The surface this binder covers on RsfS, a ribosomal silencing factor from Micrococcaceae, spans several β-strands and the helices and loops beside them. It mixes aliphatic and aromatic side chains with charged ones. The structures and binding effects described here all come from computation, not experiment.

Target sequence: MAITELVLSELRTAASAAADKLATNIVGLDVGERLGITDAFLVCSAPSERQIGAIVDEVERQLKEQHDSSPLRREGRGSGTWVLLDYGHMVVHVQHEEERAVYGLDRLYADVAKVDLQLPAEQ

The starting binder, a three-helix minibinder of 89 residues: SKEIEKREEKLIDKALKHFVEFYKIIKENNDFSEDEFDEKVENLAVIFALIAATRLADILGKEDEEKIEKLKEKLVKLFMKEAKKERKR

Modelled complex:
């Protein structure tokens, strides 16, 4: 595990923003040693495109307000059922619940360290 | 330089390996039609290509958005070519 305090702080802000918009299955993954192309993933889910959009907007808003951080790139796939926000050392995935099960990000990274997101236990 | 080329190759290789791992997860855990499966694979390829292109731009000196998009497109082609090989195995 090698994520910095800055990355950890940004992950926690993004996770809180996602939770504020009722995202589910919010998981932070310390992928840097295994993946090598970024340091961390934040993965969360929602049951509709509308809620995915609300989560994305809130994540961007809070990261900008609290950390002056904006995504380097964004990508949307599956007609809005998977949105990616690439912050460089952190990548945020907001997926429709059904897409979450299909791609299996949780399964591929089941053995990497999970980040302590400091969220309420009910997620 | 040779150091930059080595870092670039290592990054691309890691991204390609992770793409293949996800390809196998999608294939093993779902019973999609060929068209649905191809769509999921392309979505995966685009996502991993974007992440990899972002890191390549950093290694290459923070190139502009047009160059990053071209890197992403090149990587998508690479990942989709590898997916076709995996399908035939």

Each mutant is built on the best design so far, called the baseline, and compared with it.

For the Phe22Gln, Lys40Ala and Ile68Phe mutant, predicted affinity stays level with the baseline. In the binder's first helix, Phe22 lies against the target's Leu105, Leu108 and Tyr109, whereas Gln22 meets Arg34 and Leu35 and hydrogen-bonds to Tyr109. Ala40 gives up the lysine's salt bridge to target Glu99 and its hold on Val102 and Tyr103, while Phe68 still touches Arg73. The binder shifts and picks up contacts with target Gly36, which may offset the losses. The baseline stands.

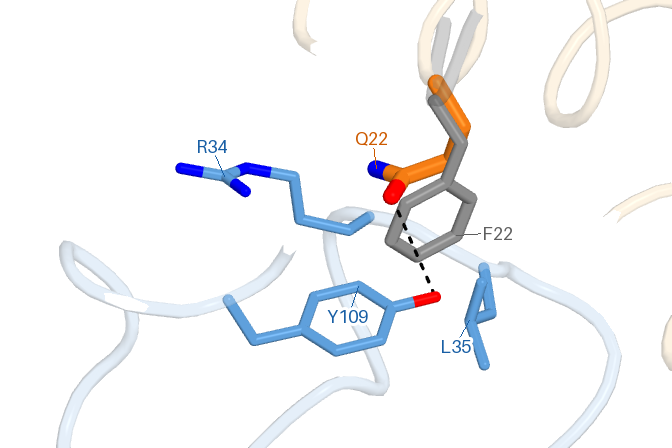
Phe22Gln near target Arg34, Leu35 and Tyr109, with the old binder laid onto the new pose; in close-ups the old side chain is gray, the new one orange and target residues blue. The close-ups each come from a single predicted structure, whose polar contacts are dashed; the text counts only contacts that most of the models share.

Val46Ile, in the second helix, likely binds on par with the baseline and is not kept. Valine touches the target's Glu75 and Arg77, isoleucine only Glu75, and binder Asn43 loses its hydrogen bond to Arg77. Those Arg77 contacts apparently count for little.

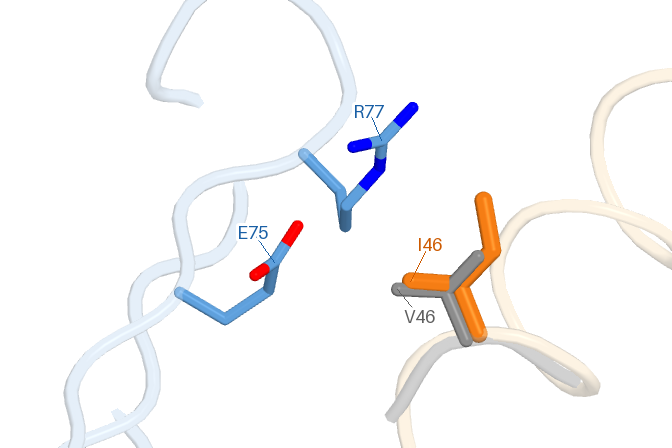
Val46Ile beside target Glu75 and Arg77.

After Ile47Leu, Phe48Lys and Glu65Val, the binder is expected to suffer a large loss in affinity. No reliable bound arrangement emerges, so only the old contacts can guide us. Ile47 rests on the target's Arg77, Trp82 and Leu84, Phe48 grazes Leu35 and Tyr109, and Glu65 pairs with Arg73. Placing a charge near hydrophobic groups or removing the salt bridge could be costly, but the three replacements cannot be separated.

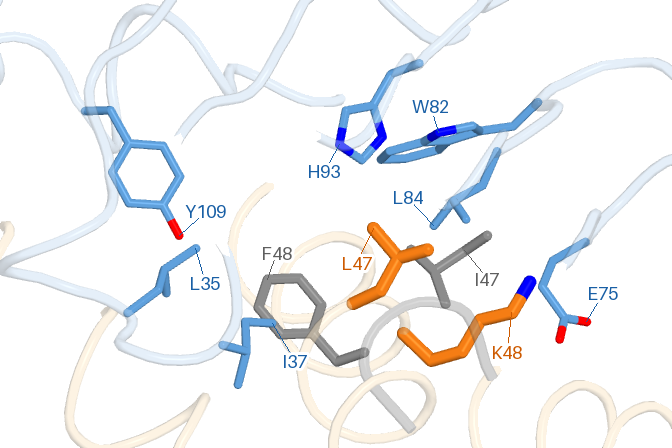
Ile47Leu and Phe48Lys with target Leu35, Trp82, Leu84 and Tyr109.

With Ile47Ala, Phe48Tyr and Arg55Gln, modelled affinity falls. Ala47 retains target Trp82 but no longer reaches Arg77 or Leu84. Tyr48 adds a hydrogen bond to Tyr109, and Gln55 keeps the arginine's bond to the Ile37 backbone while adding one to Gly88. The new bonds may fail to repay the lost packing at position 47, though that replacement is not tested alone.

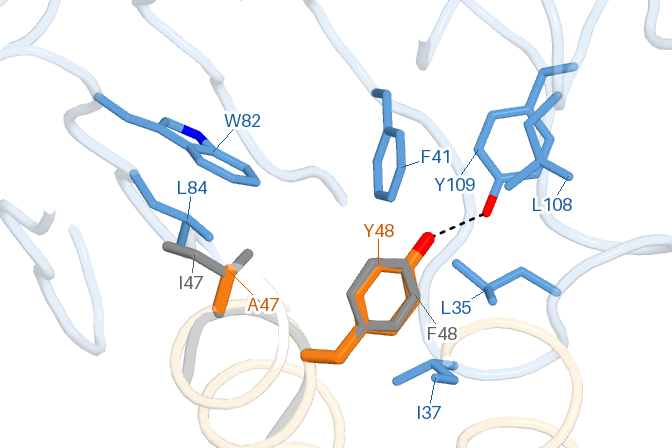
Ile47Ala and Phe48Tyr with target Leu35, Trp82, Leu84 and Tyr109.

Asn43Asp, Phe48Tyr and Arg55Met give what is predicted to be a far poorer binder, with no dependable placement on the target. In the baseline, Asn43 hydrogen-bonds to the target's Arg77 and Tyr103, and Arg55 to the backbone of Ile37. Neither aspartate nor methionine has a side-chain donor, which may matter, and a contribution from Tyr48 cannot be excluded.

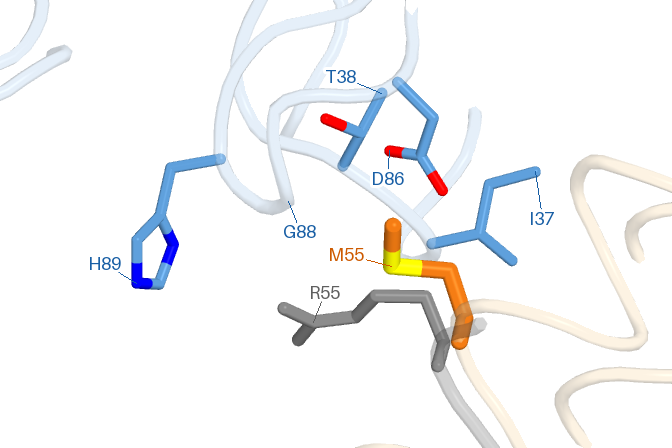
Arg55Met near target Ile37, Asp86 and Gly88.

After Lys40Arg, Ile51Ala and Ile68Leu, the binder should show a steep drop in predicted affinity. The modelled complex is too uncertain to read. The replacements at 40 and 68 are conservative, and both positions changed in the first mutant without a net penalty. Suspicion therefore falls on Ala51, which is probably too small to fill the space that isoleucine occupies among the target's Ile37, Phe41, Leu84 and Val91.

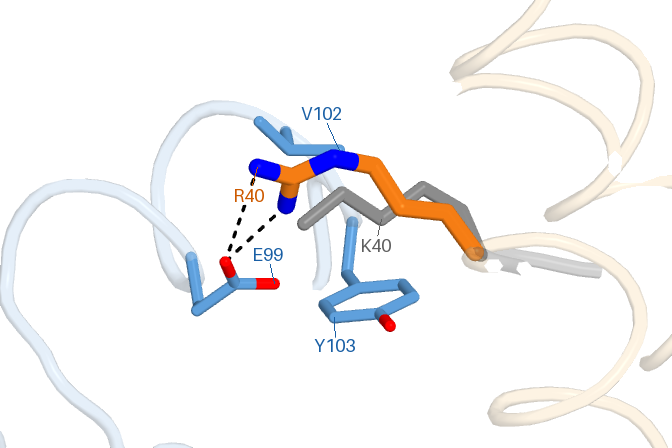
Lys40Arg beside target Glu99, Val102 and Tyr103.

For the Ile26Arg, Arg55Phe and Glu65Ala mutant, computed affinity falls sharply, and the binder finds no convincing position. Ile26 normally sits against target Tyr103, so arginine brings charge to a hydrophobic contact. Phe55 cannot make the side-chain hydrogen bond to the Ile37 backbone, and Ala65 cannot pair with Arg73. Any of these could be responsible.

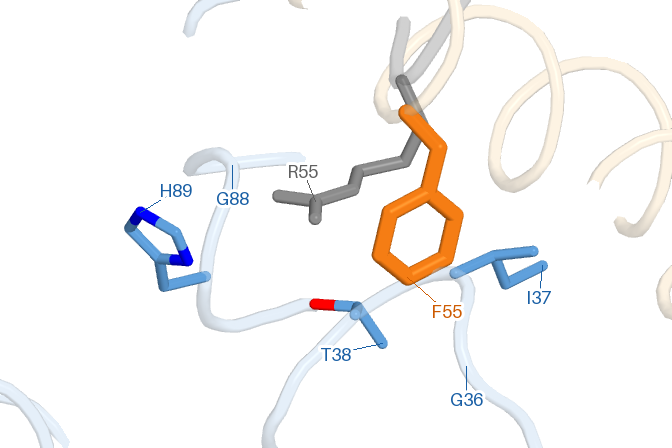
Arg55Phe near target Gly36, Ile37 and Gly88, with the mutant laid onto the earlier design's pose.

Lys14Asn, in the first helix, is expected to bind about as well as the baseline. The lysine only brushes the target's Leu35 and Gly36, while asparagine hydrogen-bonds to the Leu35 backbone. Such a peripheral bond may do little more than replace one to water. The starting design remains the baseline.

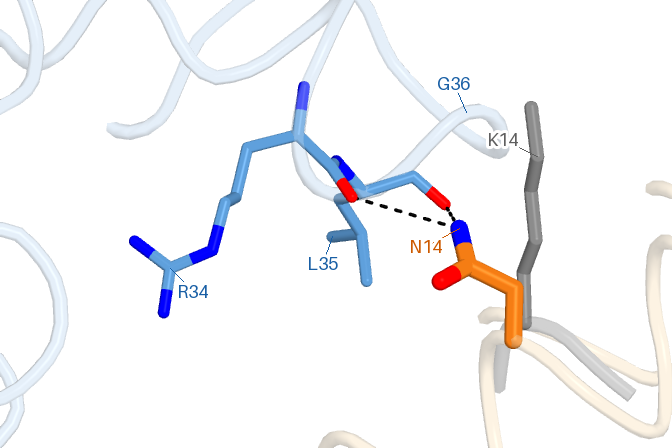
Lys14Asn beside target Arg34, Leu35 and Gly36.

After Leu50Ser, the binder shows a predicted gain in affinity. Leucine, in the second helix, leans on the target's Arg73 and Glu75 but offers nothing to their charged ends. Serine hydrogen-bonds to both residues, so a small polar group seems the better match. It may also let the helix settle, since binder Leu44 now reaches Trp82, and Arg55 gains a salt bridge to Asp86 and a bond to the Gly88 backbone. This mutant becomes the baseline.

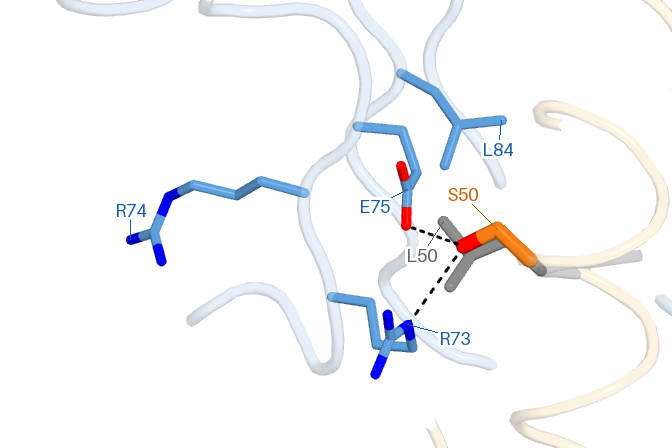
Leu50Ser with target Arg73, Glu75 and Leu84.

For Asn43Phe, predicted affinity holds level. In the current baseline Asn43 makes only glancing contact with target Tyr103, whereas the phenyl ring settles against Gly76 and Trp82. There is evidently room for a ring, but the extra packing earns no clear benefit and asparagine stays.

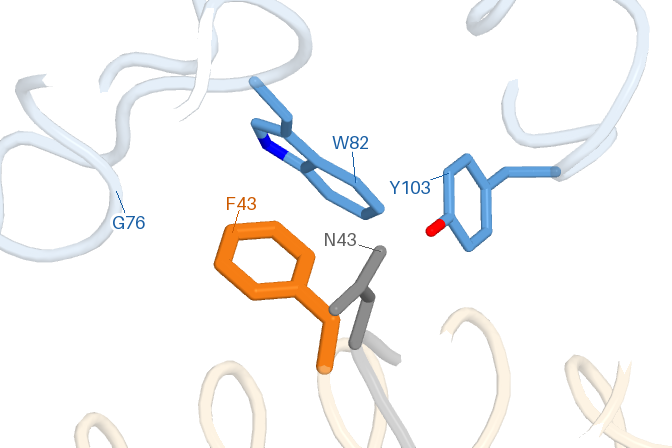
Asn43Phe among target Gly76, Trp82 and Tyr103.

Glu28Lys, in the first helix, likely binds much like the baseline and is set aside. Glutamate forms a salt bridge with target Arg107, and lysine makes no lasting contact. That even a charge reversal is tolerated suggests this pair contributes little, as is common for salt bridges open to water.

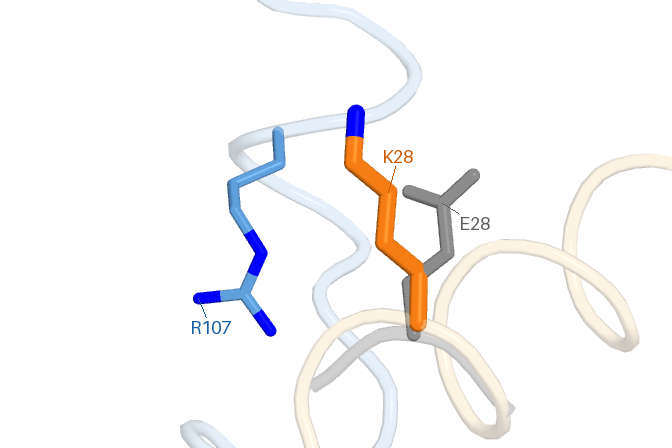
Glu28Lys near target Arg107.

After Ile47Met, the binder is expected to gain affinity. Isoleucine here contacts the target's Trp82 and Leu84; methionine keeps both and extends to Glu75. A longer, flexible hydrophobic chain probably follows the sheet more closely. That would fit the weaker predictions for the mutants carrying the shorter alanine and the branched leucine, although both had other replacements. Met47 joins Ser50 in the baseline.

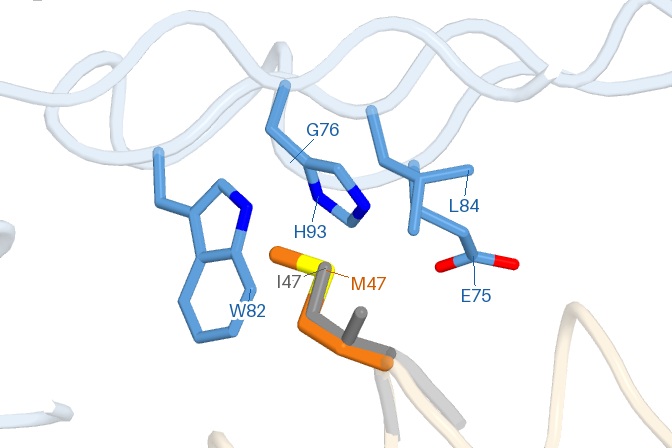
Ile47Met against target Glu75, Trp82 and Leu84.

With Glu5Lys, Phe22Ile and Thr54Glu, modelled affinity rises. Position 5 has no stable contact with the target either way. Ile22 keeps Leu108 and trades Leu105 and Tyr109 for Tyr103, while nearby binder Ile26 gains Val102. Thr54 by now touches only target Leu72, and Glu54 adds packing against Arg73, where a negative charge should be welcome. Either the repacked first helix or the longer acid could explain the gain. All three replacements pass into the baseline.

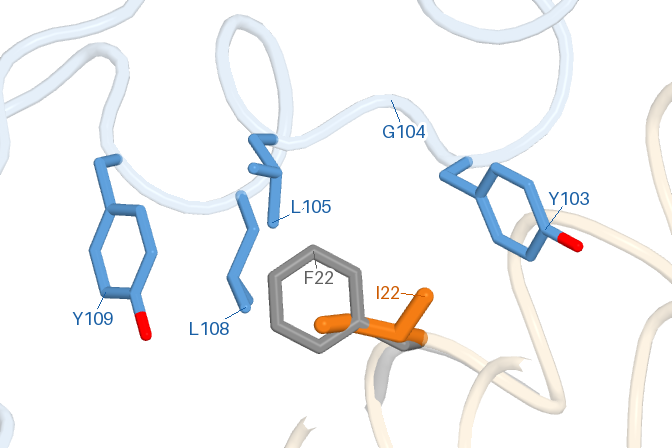
Phe22Ile with target Tyr103, Leu105, Leu108 and Tyr109.

Glu54Asp, Glu69Arg and Lys72Arg likely make a poorer binder than the baseline. Asp54 forms a salt bridge with target Arg73 but loses the glutamate's packing on it and on Leu72. In the third helix, Arg69 forfeits a salt bridge to Arg73, while Arg72 preserves the lysine's pairing with target Glu75. Binder Ser50 also loses its hydrogen bond to Arg73. The network around that arginine appears weaker overall, and the mutant is dropped.

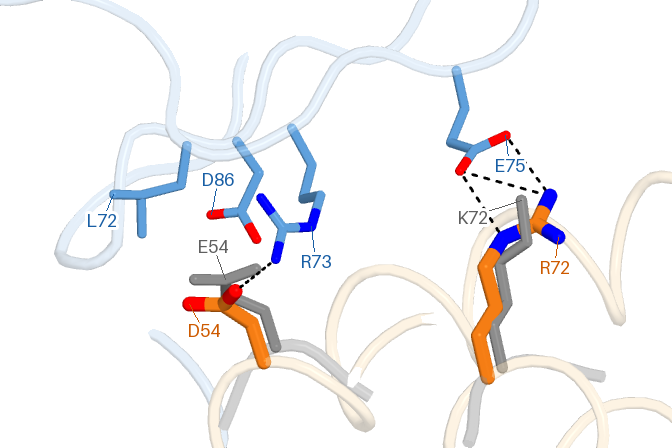
Glu54Asp and Lys72Arg with target Leu72, Arg73, Glu75 and Asp86.

After Lys14Asn, Glu21Asp and Ile25Phe, the binder is predicted to match the baseline. Asn14, like the lysine, only skims the target's Leu35 and Gly36. The shorter Asp21 keeps Leu108 but loses the salt bridge to Arg34, and Phe25 leaves Leu108 for Val102, Tyr103, Gly104 and Arg107. Binder His18 and Leu44 lose their packing on Tyr109 and Trp82, respectively. Gains and losses may cancel, or each may be small. None of these replacements is kept.

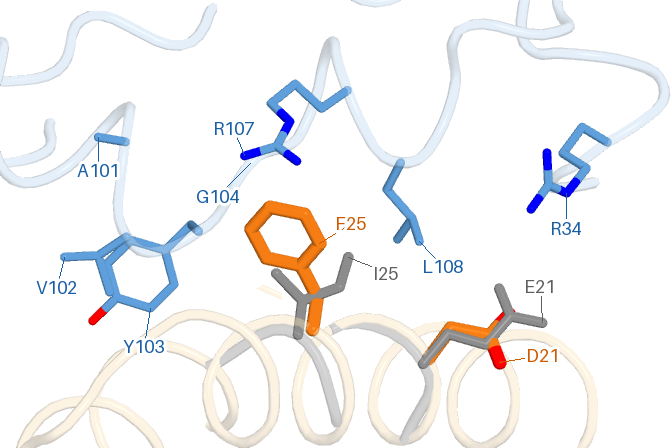
Ile25Phe and Glu21Asp with target Arg34, Val102, Tyr103, Arg107 and Leu108.

For Ile25Phe alone, computed affinity stays level and the baseline holds. The ring again exchanges target Leu108 for Val102, Tyr103, Gly104 and Arg107, so touching more residues need not mean tighter predicted binding. By comparison, the two other replacements in the previous mutant seem to have little net effect.

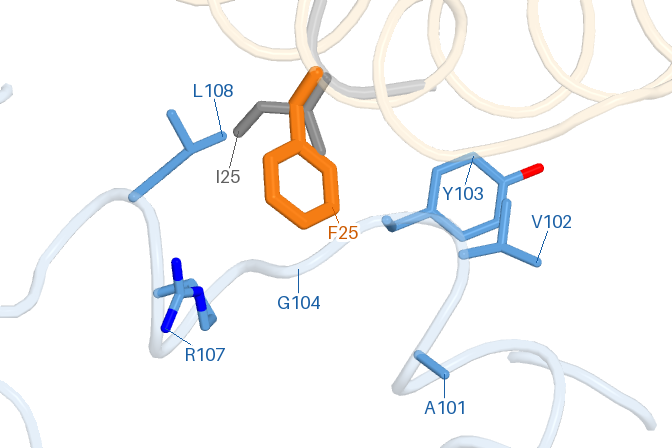
Ile25Phe with target Val102, Tyr103, Gly104, Arg107 and Leu108.

Val46Ile, now on the current baseline, is expected to bind on par with it. Both side chains hardly reach target Glu75, so the extra methyl group seems to have nothing useful to do. Valine stays.

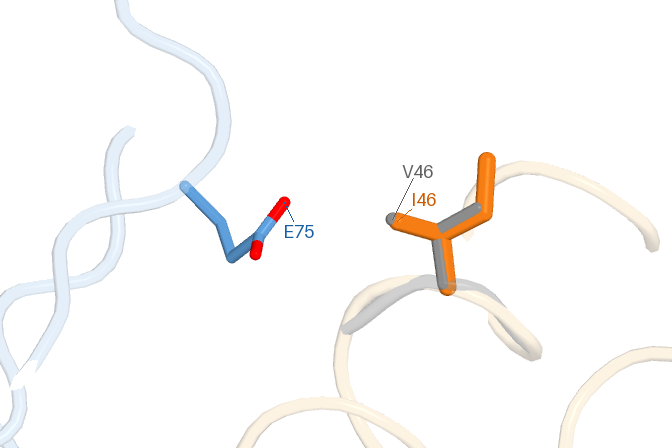
Val46Ile near target Glu75.

The best design overall carries Glu5Lys, Phe22Ile, Ile47Met, Leu50Ser and Thr54Glu. It is predicted to bind far better than the start, through a confidently modelled interface.

Final sequence: SKEIKKREEKLIDKALKHFVEIYKIIKENNDFSEDEFDEKVENLAVMFASIAAERLADILGKEDEEKIEKLKEKLVKLFMKEAKKERKR

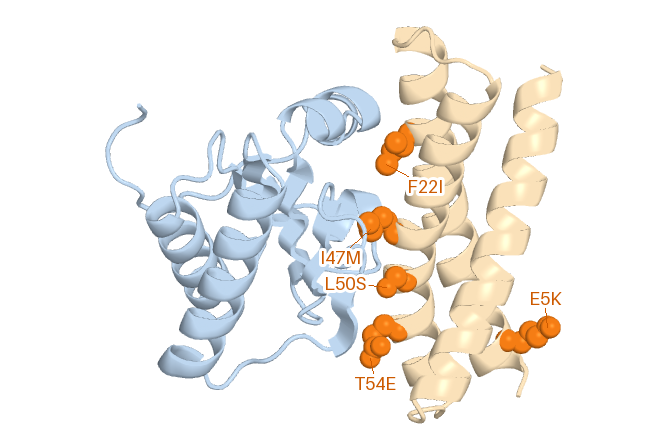
The whole final complex, with the target pale blue, the binder pale orange and side chains that differ from the start as orange spheres.

The predictions favor a hydrophobic center on the binder's second helix, with flexible Met47 over the target's Trp82 and Leu84, and Ile51 against Ile37, Leu84 and Val91. Beside it they favor polar partners for the target's Arg73 and Glu75: a small hydroxyl at binder position 50, supported by Glu54, Glu65, Glu69 and Lys72. Binder Arg55 ties down target Asp86 and the backbone of Ile37 and Gly88. Along the first helix, hydrophobic side chains at 22, 25 and 26 cover the target's Val102, Tyr103 and Leu108, while His18, never varied, bonds to Arg34 and Tyr109. The clearest evidence is for Ser50 and Met47, each of which raises predicted affinity on its own.

The predictions argue against shrinking binder residues 47 or 51, putting charge at 26 or 48, replacing Arg55, or removing the acids around target Arg73, though each warning rests on mutants with several replacements. They give little reward for extra bulk at 25, 43 or 46, or for peripheral polar contacts at 14 and 28.